Replacements in a minibinder against a DUF3168 domain-containing protein

The surface covered by the binder took in a helix, neighbouring strands and loops of the target, a DUF3168 domain-containing protein. An 80-residue minibinder lay against it with its second and third helices. No experiment stands behind these structures or binding outcomes; all were computed.

Target sequence: MSTVTTVKTAIINLLRADADIQAMLGKDRRGNIPVYAGFEEHKIHKPCITVDDVAETAEVSALNDDYDGQTRREWCYLTVQIDCWAGNRDLRDQLATQIRKVILKGQATLRTEGGVIMVSPPSVTILDEPDARPPIWRKSLRYRLWYVLEA

Starting binder: SKKKIEKIMEEVKEIVKEIKQLLKDNNVDEEHSEYVLVNMKDVLEEAKEAEKKGKEKELKKNRWILKLPKKFLIFEIENS

This is the structural model for those sequences.
């Protein structure tokens, strides 16, 4: 059964499994690869990646679709924001690029593990805070994706 | 039956052709096209395996999944 939670978990697990992301991020104080659910979790460790849902709309599917004819489904259009948080611009950019590669090539994994049927290219926003102490170098990647909620 | 599976697989191939034609006819940019094509290729390979193994229910699932990339493209075209 697919939900926002299964979608976010699959994204987090996919990113944590990538060897290049592991090498860029290292490990936090608990020995975990710092890919976190929720924007506020960036405070645990940097560099890190955070994943959170931003917005969702749904379209009710007809009960009589040709797949099984029995299940009522909503086609859910979800916006997920993946932020990379780094101590310098080069690492921020490397993380953002690697995230994009991983998501593009991992669509089958997102489908099987999270129920993501389709994902679109991200919109990218730079959210740096160079005046913060220490400075914050941040890129935000917003992905629109579709998953199916079954009733 | 083998005849049902062949008919469903023919429909899968037709959906794949429709998706490719939509990408071409609407000059969909390279990045969006790549995301759609990666998804479509993965599902098509799963459909070919289901056909090979005679798994009708799995083949119907793959056919249904391919309808979402098509619907997504139509939505993007209509809202651009």
């Amino acid at each position: 059964m697919s939900t926002v939670t299964t979608v976010k978990t699959a994204i987090i697990n996919l990113l944590r499994a990538d060897a290049d992301i592991q090498a860029m991020l290292g490990k936090d104080r608990r020995g975990n690869i710092p890919v976190y659910a929720g924007f506020e979790e960036h405070k645990i460790h940097k560099p890190c990646i955070t994943v959170d849902d931003v917005a969702e709309t749904a379209e009710v599917s007809a009960l009589n679709d040709d797949y099984d004819g029995q299940t009522r489904r909503e086609w859910c259009y979800l916006t997920v924001q993946i932020d990379c948080w780094a101590g310098n611009r080069d690492l921020r950019d490397q993380l953002a690029t690697q995230i994009r590669k991983v998501i593009l090539k991992g669509q089958a994994t997102l489908r099987t593990e999270g129920g993501v049927i389709m994902v679109s290219p991200p919109s990218v926003t730079i959210l740096d805070e160079p005046d913060a102490r220490p400075p914050i170098w941040r890129k935000s990647l917003r992905y629109r994706l579709w998953y199916v909620l079954e009733a | 039956s083998k005849k049902k599976i062949e008919k469903i697989m023919e429909e899968v191939k037709e959906i794949v052709k429709e998706i490719k034609q939509l990408l071409k006819d609407n000059n969909v940019d390279e990045e969006h096209s790549e995301y759609v094509l990666v998804n479509m290729k993965d599902v098509l390979e799963e459909a070919k395996e289901a056909e090979k193994k005679g798994k009708e229910k799995e083949l119907k699932k793959n056919r249904w999944i391919l309808k979402l990339p098509k619907k997504f493209l139509i939505f993007e075209i209509e809202n651009s």

Each mutant was made from the working design, the best so far, and compared with it. Every replacement was in the binder.

Mutant 1. Due to alanine in place of Asn39, the predicted interaction was reinforced. This second-helix position gave up a hydrogen bond to the backbone of target Ile117 but stayed against Met118. Binder Val38 gained contact with target Gln107, while binder Ile65 left target Arg111. The contacts did not explain the gain, though alanine's preference for helices may have helped. This became the working design.

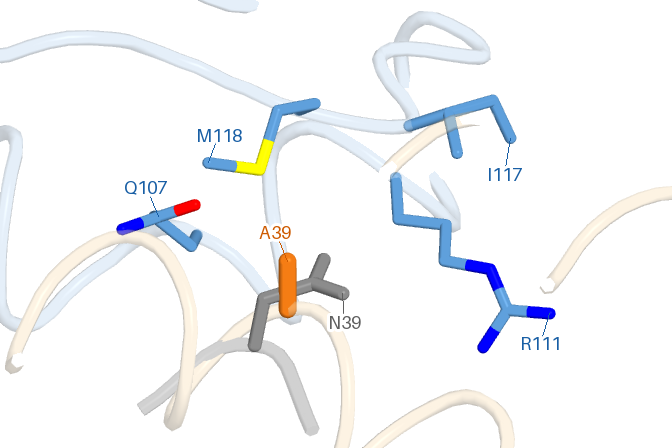
Alanine in place of Asn39 near target Gln107, Ile117 and Met118, with the old side chain gray, the new one orange and target residues blue. Throughout, dashed lines are the polar contacts of just the one model drawn; only those that persist from model to model count as bonds in the text.

Mutant 2. One change was made, threonine in place of Phe72, and the outcome was a steep decline in predicted binding. From the third helix, the ring had covered target Met118, Ser120 and Trp146. The mutant could not be placed reliably on the target, probably because a small, polar side chain could not fill that largely hydrophobic patch. Phe72 stayed.

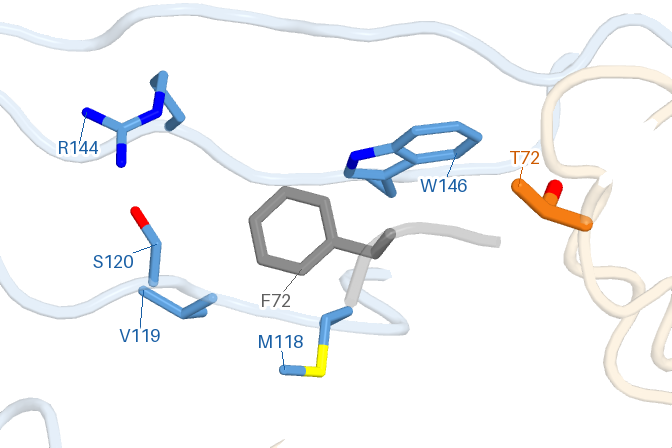
Threonine in place of Phe72, laid onto the earlier pose beside target Met118, Ser120 and Trp146.

Mutant 3. When leucine was introduced in place of Tyr35, the modelled complex was far weaker. The tyrosine had reached from the second helix across target Leu104, Val119, Ser120 and Pro121, and without it no dependable binding position emerged. Leucine is hydrophobic too, which suggested that the site needed the ring's length and flat face. Tyr35 was kept.

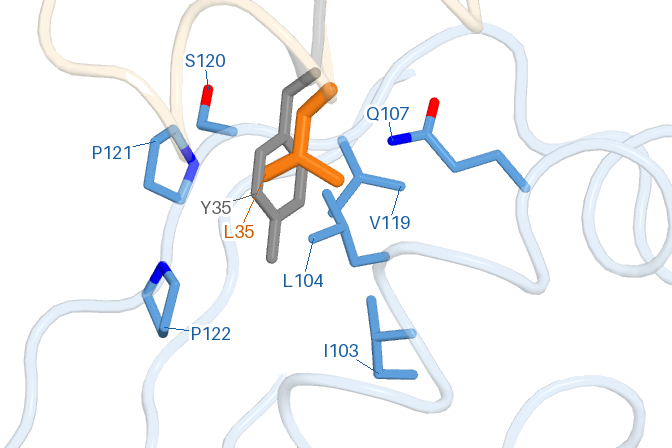
Leucine in place of Tyr35 among target Leu104, Val119, Ser120 and Pro121.

Mutant 4. The replacements were phenylalanine in place of Glu31 and arginine in place of Glu34; the prediction was weakened binding. Glu31 had formed a salt bridge with target Arg100 and touched Pro121, while Glu34 had rested on target Leu104. The mutant's placement was uncertain. Removing two negative charges and adding a positive one near Arg100 plausibly hurt, but the two effects could not be separated. Both were dropped.

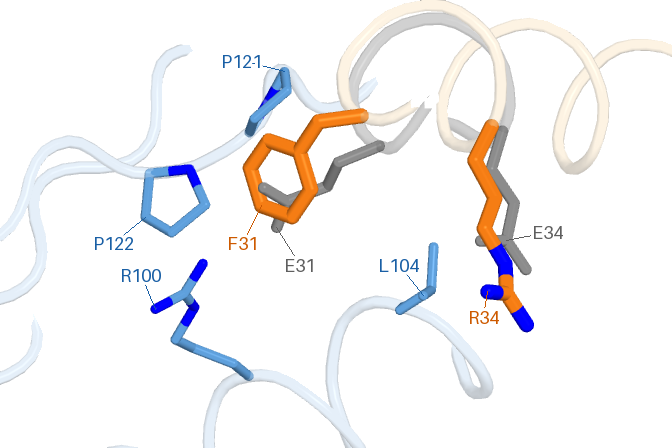
Phenylalanine in place of Glu31 and arginine in place of Glu34, with target Arg100, Leu104 and Pro121.

Mutant 5. Bearing glutamine in place of His32, leucine in place of Asn62 and tyrosine in place of Phe75, the binder was predicted to bind more strongly. Gln32 kept the histidine's contact with target Pro121. On the third helix, Leu62 grazed target Arg111 and Tyr75 grazed target Trp146, where neither predecessor had made lasting contact. Binder Ala39 drew away from target Met118. These small shifts singled out no cause, and all three replacements entered the working design.

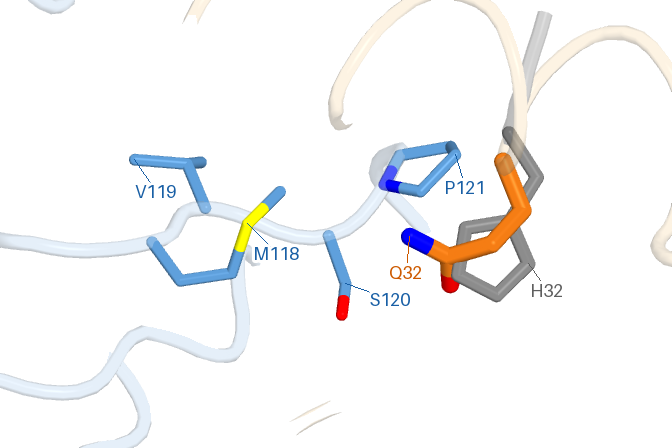
Glutamine in place of His32 beside target Ser120 and Pro121.

Mutant 6. With arginine in place of Lys67, predicted binding moved in neither direction. Neither side chain held a steady contact with the target from this third-helix position, and the charge was conserved. The lysine stayed.

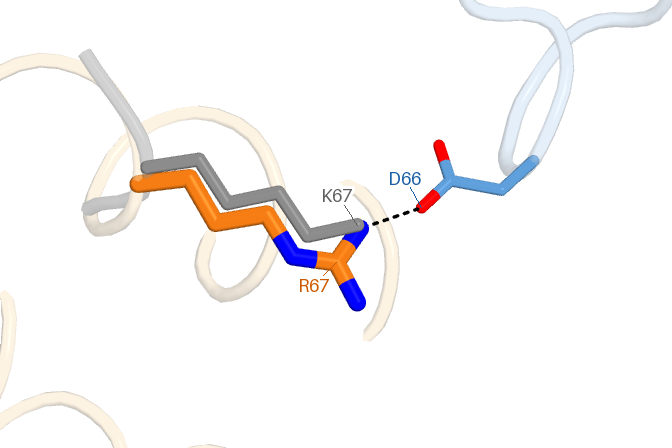
Arginine in place of Lys67 near target Asp66.

Mutant 7. Due to tyrosine in place of Lys60 together with leucine in place of Phe72, the predicted interaction was undermined. Lys60 had only brushed target Tyr67; the tyrosine lay against it and hydrogen-bonded to target Asp65. Binder Glu56 and Lys57 also met target Tyr67, while binder Lys61 and Trp64 lost it. Leu72 kept target Trp146 but no longer reached Met118 or Ser120. Given the threonine result, losing the ring seemed the likelier cause. Neither was kept.

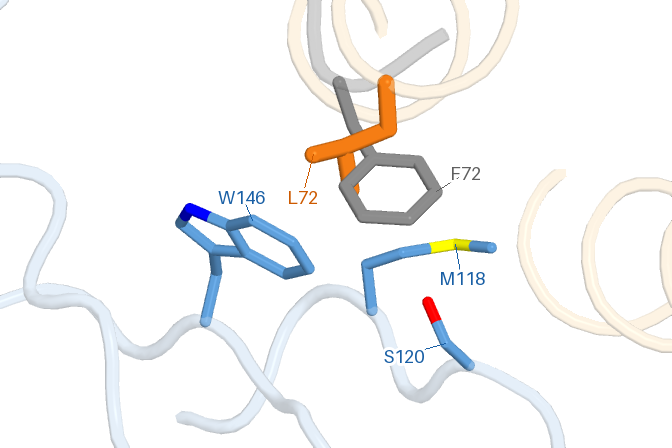
Leucine in place of Phe72 with target Met118, Ser120 and Trp146.

Mutant 8. Two changes were made, aspartate in place of Glu46 and serine in place of Ile65, and predicted binding was essentially unchanged. The shorter acid preserved the salt bridge to target Arg111. Ser65 lost the isoleucine's contact with that arginine and just reached target Ile117, suggesting that bulk there was dispensable. The working design stood.

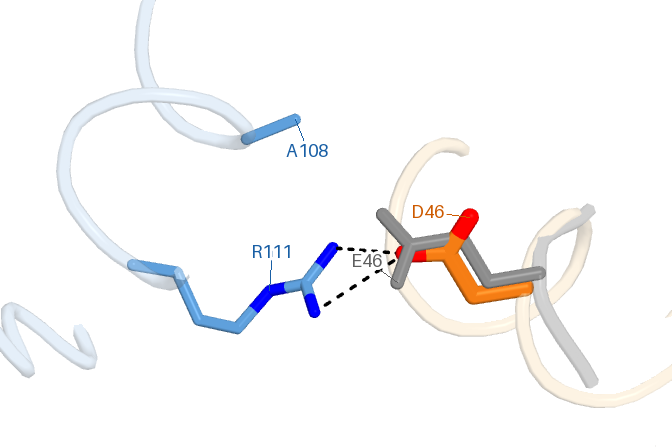
Aspartate in place of Glu46 near target Ala108 and Arg111.

Mutant 9. When methionine in place of Glu31, phenylalanine in place of Val38 and leucine in place of Val43 were introduced, the modelled complex was much weaker. Met31 still touched target Pro121 but could not pair with Arg100. Phe38 met target Gln107 instead of Leu104, and binder Tyr35 lost its backbone hydrogen bond with Gln107. Leu43 stayed on target Arg111, which gained a salt bridge from binder Asp42. The lost Arg100 pairing and crowding near Tyr35 were both plausible causes. All three were discarded.

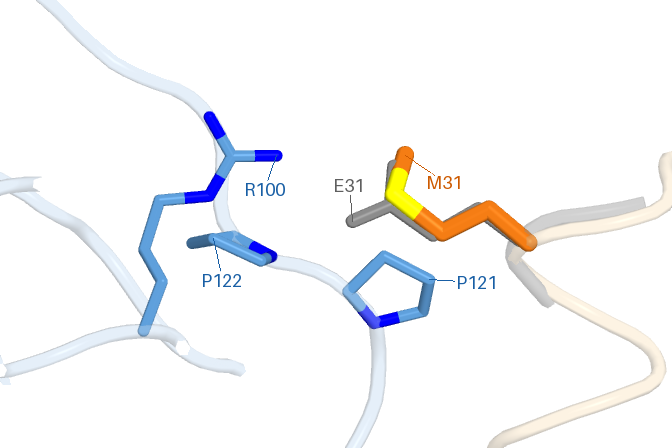
Methionine in place of Glu31 with target Arg100 and Pro121.

Mutant 10. The replacements were glutamate in place of Val43 and arginine in place of Trp64; the prediction was greatly weakened binding. Val43 had touched target Arg111, and Trp64 had spread across target Asp66, Tyr67, Arg73 and Val148. No trustworthy arrangement of the complex was found. Trading a broad ring for a positive charge near Arg73 was the more obvious suspect, though it was not tested alone. Both were dropped.

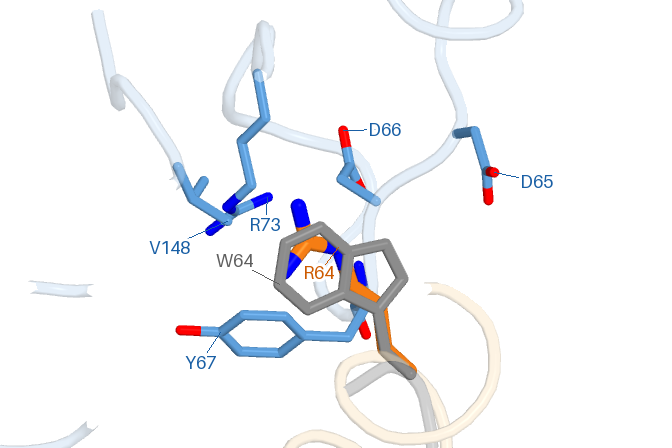
Arginine in place of Trp64, laid onto the earlier pose among target Asp66, Tyr67, Arg73 and Val148.

Mutant 11. Bearing leucine in place of Tyr35 and isoleucine in place of Val38, the binder was predicted to bind far less strongly. Both original residues had touched target Leu104, and the mutant again lacked a reliable placement. An extra carbon at position 38 evidently did not make up for the missing ring. The working design was retained.

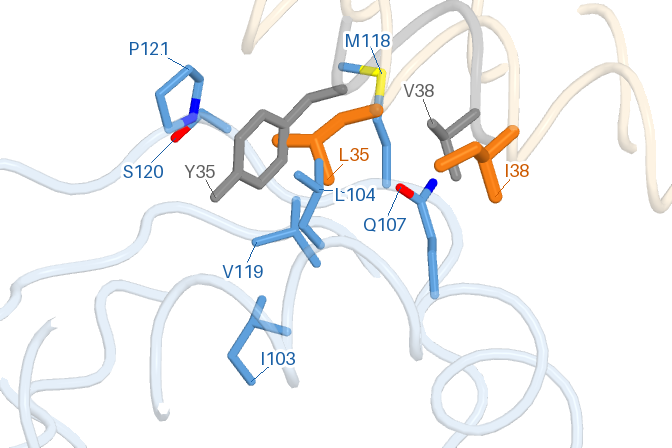
Leucine in place of Tyr35 and isoleucine in place of Val38, with target Leu104, Gln107 and Pro121.

Mutant 12. With isoleucine in place of Val43, predicted binding stayed about level. Both side chains rested against target Arg111, as suits an arginine's long hydrocarbon stem. Elsewhere, binder Trp64 gained contact with target Asp65, and binder Glu76 lost a hydrogen bond to target Tyr77. The replacement was not adopted.

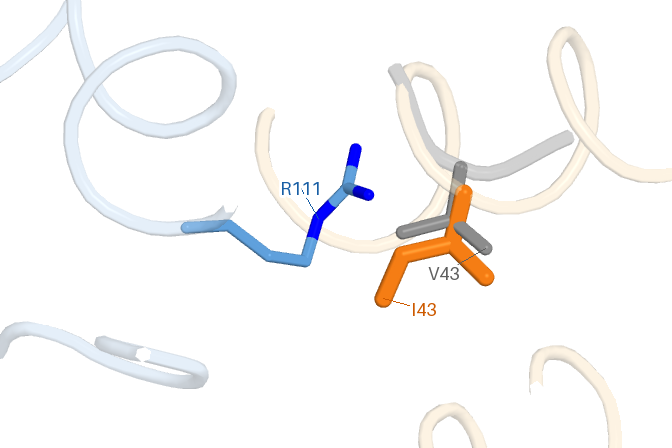
Isoleucine in place of Val43 beside target Arg111.

Mutant 13. Due to isoleucine in place of Val43 together with leucine in place of Pro69, the predicted interaction was greatly reinforced. Ile43 remained on target Arg111. Proline had only skimmed target Ile117 and Met118, whereas leucine settled against Met118. Binder Gln32 gained a hydrogen bond to target Ser120, and binder Phe72 reached target Trp75. Since Ile43 alone had done little, Leu69 was probably responsible. It offered more hydrophobic surface and restored a backbone NH, which proline lacks, within the third helix. Both replacements joined the working design.

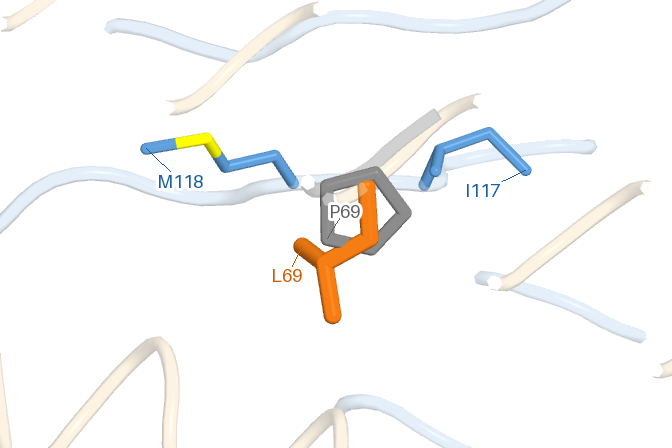
Leucine in place of Pro69 with target Ile117 and Met118.

Mutant 14. Three changes were made: arginine in place of Lys2, arginine in place of Lys67 and methionine in place of Leu69. Predicted binding was about the same. Position 2, on the first helix, stayed clear of the target. Arg67 lost the lysine's salt bridge to target Asp65, and Met69 only lightly touched target Ile117 and Met118. This hinted that the earlier gain owed more to removing proline than to leucine's exact fit. None was carried forward.

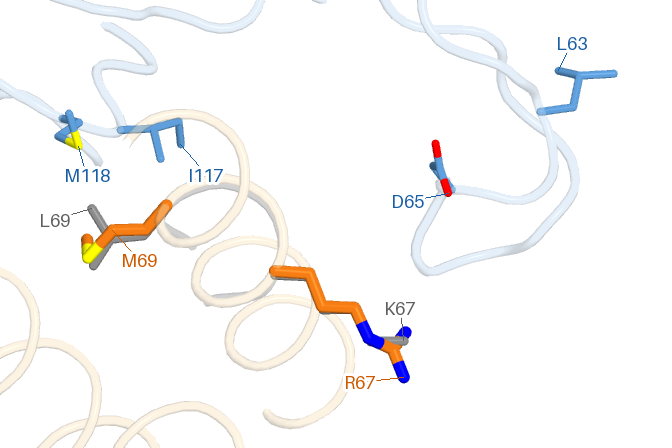
Methionine in place of Leu69 and arginine in place of Lys67, with target Asp65, Ile117 and Met118.

Mutant 15. When glutamate in place of Asp42 and aspartate in place of Glu76 were introduced, the modelled complex was scarcely different. Glu42 stayed on target Ala108 and added a hydrogen bond to its backbone. Asp76 kept the contact with target Met118 and the hydrogen bond to Trp146, but lost Tyr77. The gain and loss may have cancelled, or both may have been minor. Neither was kept.

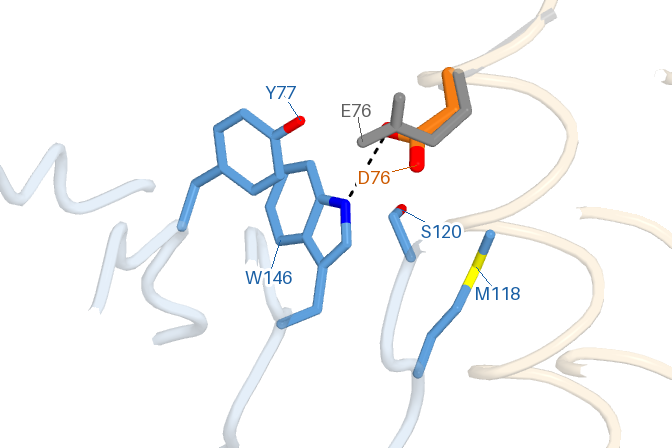
Aspartate in place of Glu76 near target Tyr77, Met118 and Trp146.

Mutant 16. The replacement was methionine in place of Ile43; the prediction was unchanged binding. Methionine lay against target Arg111 as valine and isoleucine had, so the exact hydrophobic shape seemed to matter little. Ile43 stayed.

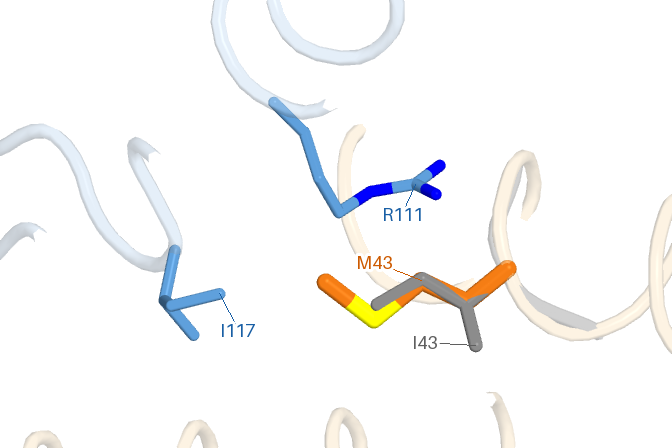
Methionine in place of Ile43 near target Arg111 and Ile117.

Mutant 17. Bearing asparagine in place of Ala39, methionine in place of Leu69 and phenylalanine in place of Tyr75, the binder was predicted to bind with similar strength. Asn39 recovered its hydrogen bond to the backbone of target Ile117, Met69 shifted from target Met118 to Ile117, and Phe75 held target Trp146 as tyrosine had. Binder Gln32 lost target Ser120. Two earlier replacements were thus reversed without evident cost in this combination. The working design stood.

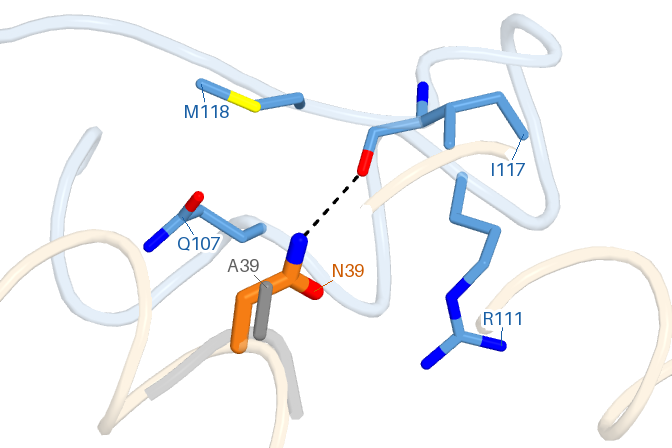
Asparagine in place of Ala39 with target Gln107, Ile117 and Met118.

Mutant 18. With tyrosine in place of Lys60, predicted binding showed no clear movement. The lysine had rested on target Tyr67, which the new ring only brushed. Although the background had changed, this supported Leu72 as the cause of the decline in mutant 7. Lys60 was retained.

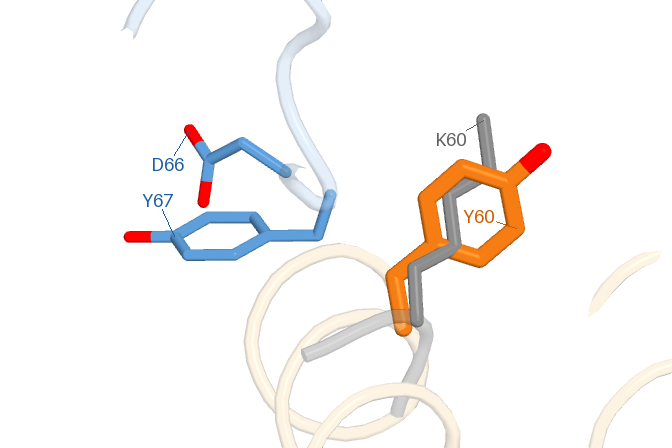
Tyrosine in place of Lys60 near target Asp66 and Tyr67.

Mutant 19. With phenylalanine in place of Gln32, aspartate in place of Ala39 and arginine in place of Lys67, the predicted interaction was undisturbed. Phe32 gave up the hydrogen bond to target Ser120 but covered Met118, Ser120 and Pro121, perhaps an even trade. Asp39 met target Gln107 more fully than alanine had, and Arg67 kept the salt bridge to target Asp65. None was adopted.

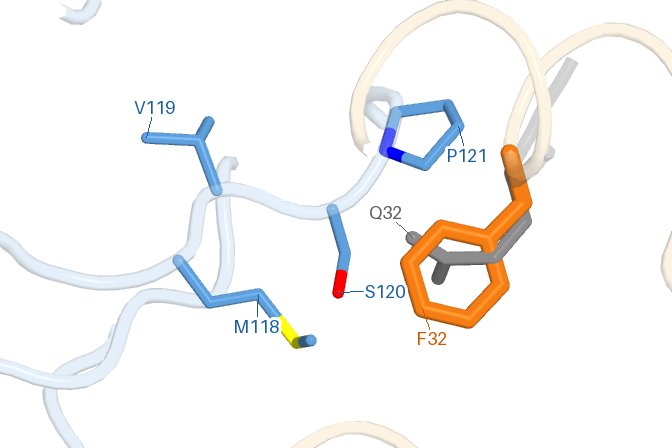
Phenylalanine in place of Gln32 with target Met118, Ser120 and Pro121.

The best design overall was mutant 13, carrying Gln32, Ala39, Ile43, Leu62, Leu69 and Tyr75. It was predicted to bind far better than the starting design, with a confidently modelled interface.

Final binder: SKKKIEKIMEEVKEIVKEIKQLLKDNNVDEEQSEYVLVAMKDILEEAKEAEKKGKEKELKKLRWILKLLKKFLIYEIENS

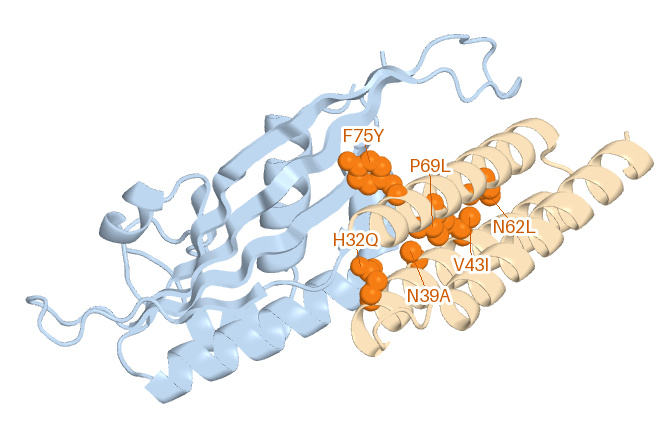
The final complex, with the target pale blue, the binder pale orange and side chains that differ from the start as orange spheres.

The predictions favored large aromatic side chains at the heart of the interface: binder Tyr35 across target Leu104 and Val119 to Pro121, and binder Phe72 on target Trp75, Ile117, Met118 and Trp146. Binder Trp64, against target Tyr67, Arg73 and Val148, probably belonged with them. They also favored leucine or methionine over proline at position 69, beside target Ile117 and Met118.

On less direct evidence, they favored acids at binder positions 31 and 46, facing target Arg100 and Arg111, a compact residue at 38 on target Leu104, and a modest hydrophobic one at 43. Binder positions 32, 39, 60, 65, 67 and 75 tolerated alternatives. The changes to avoid were shrinking the central rings, putting proline at 69 and, less certainly, removing negative charge near target Arg100.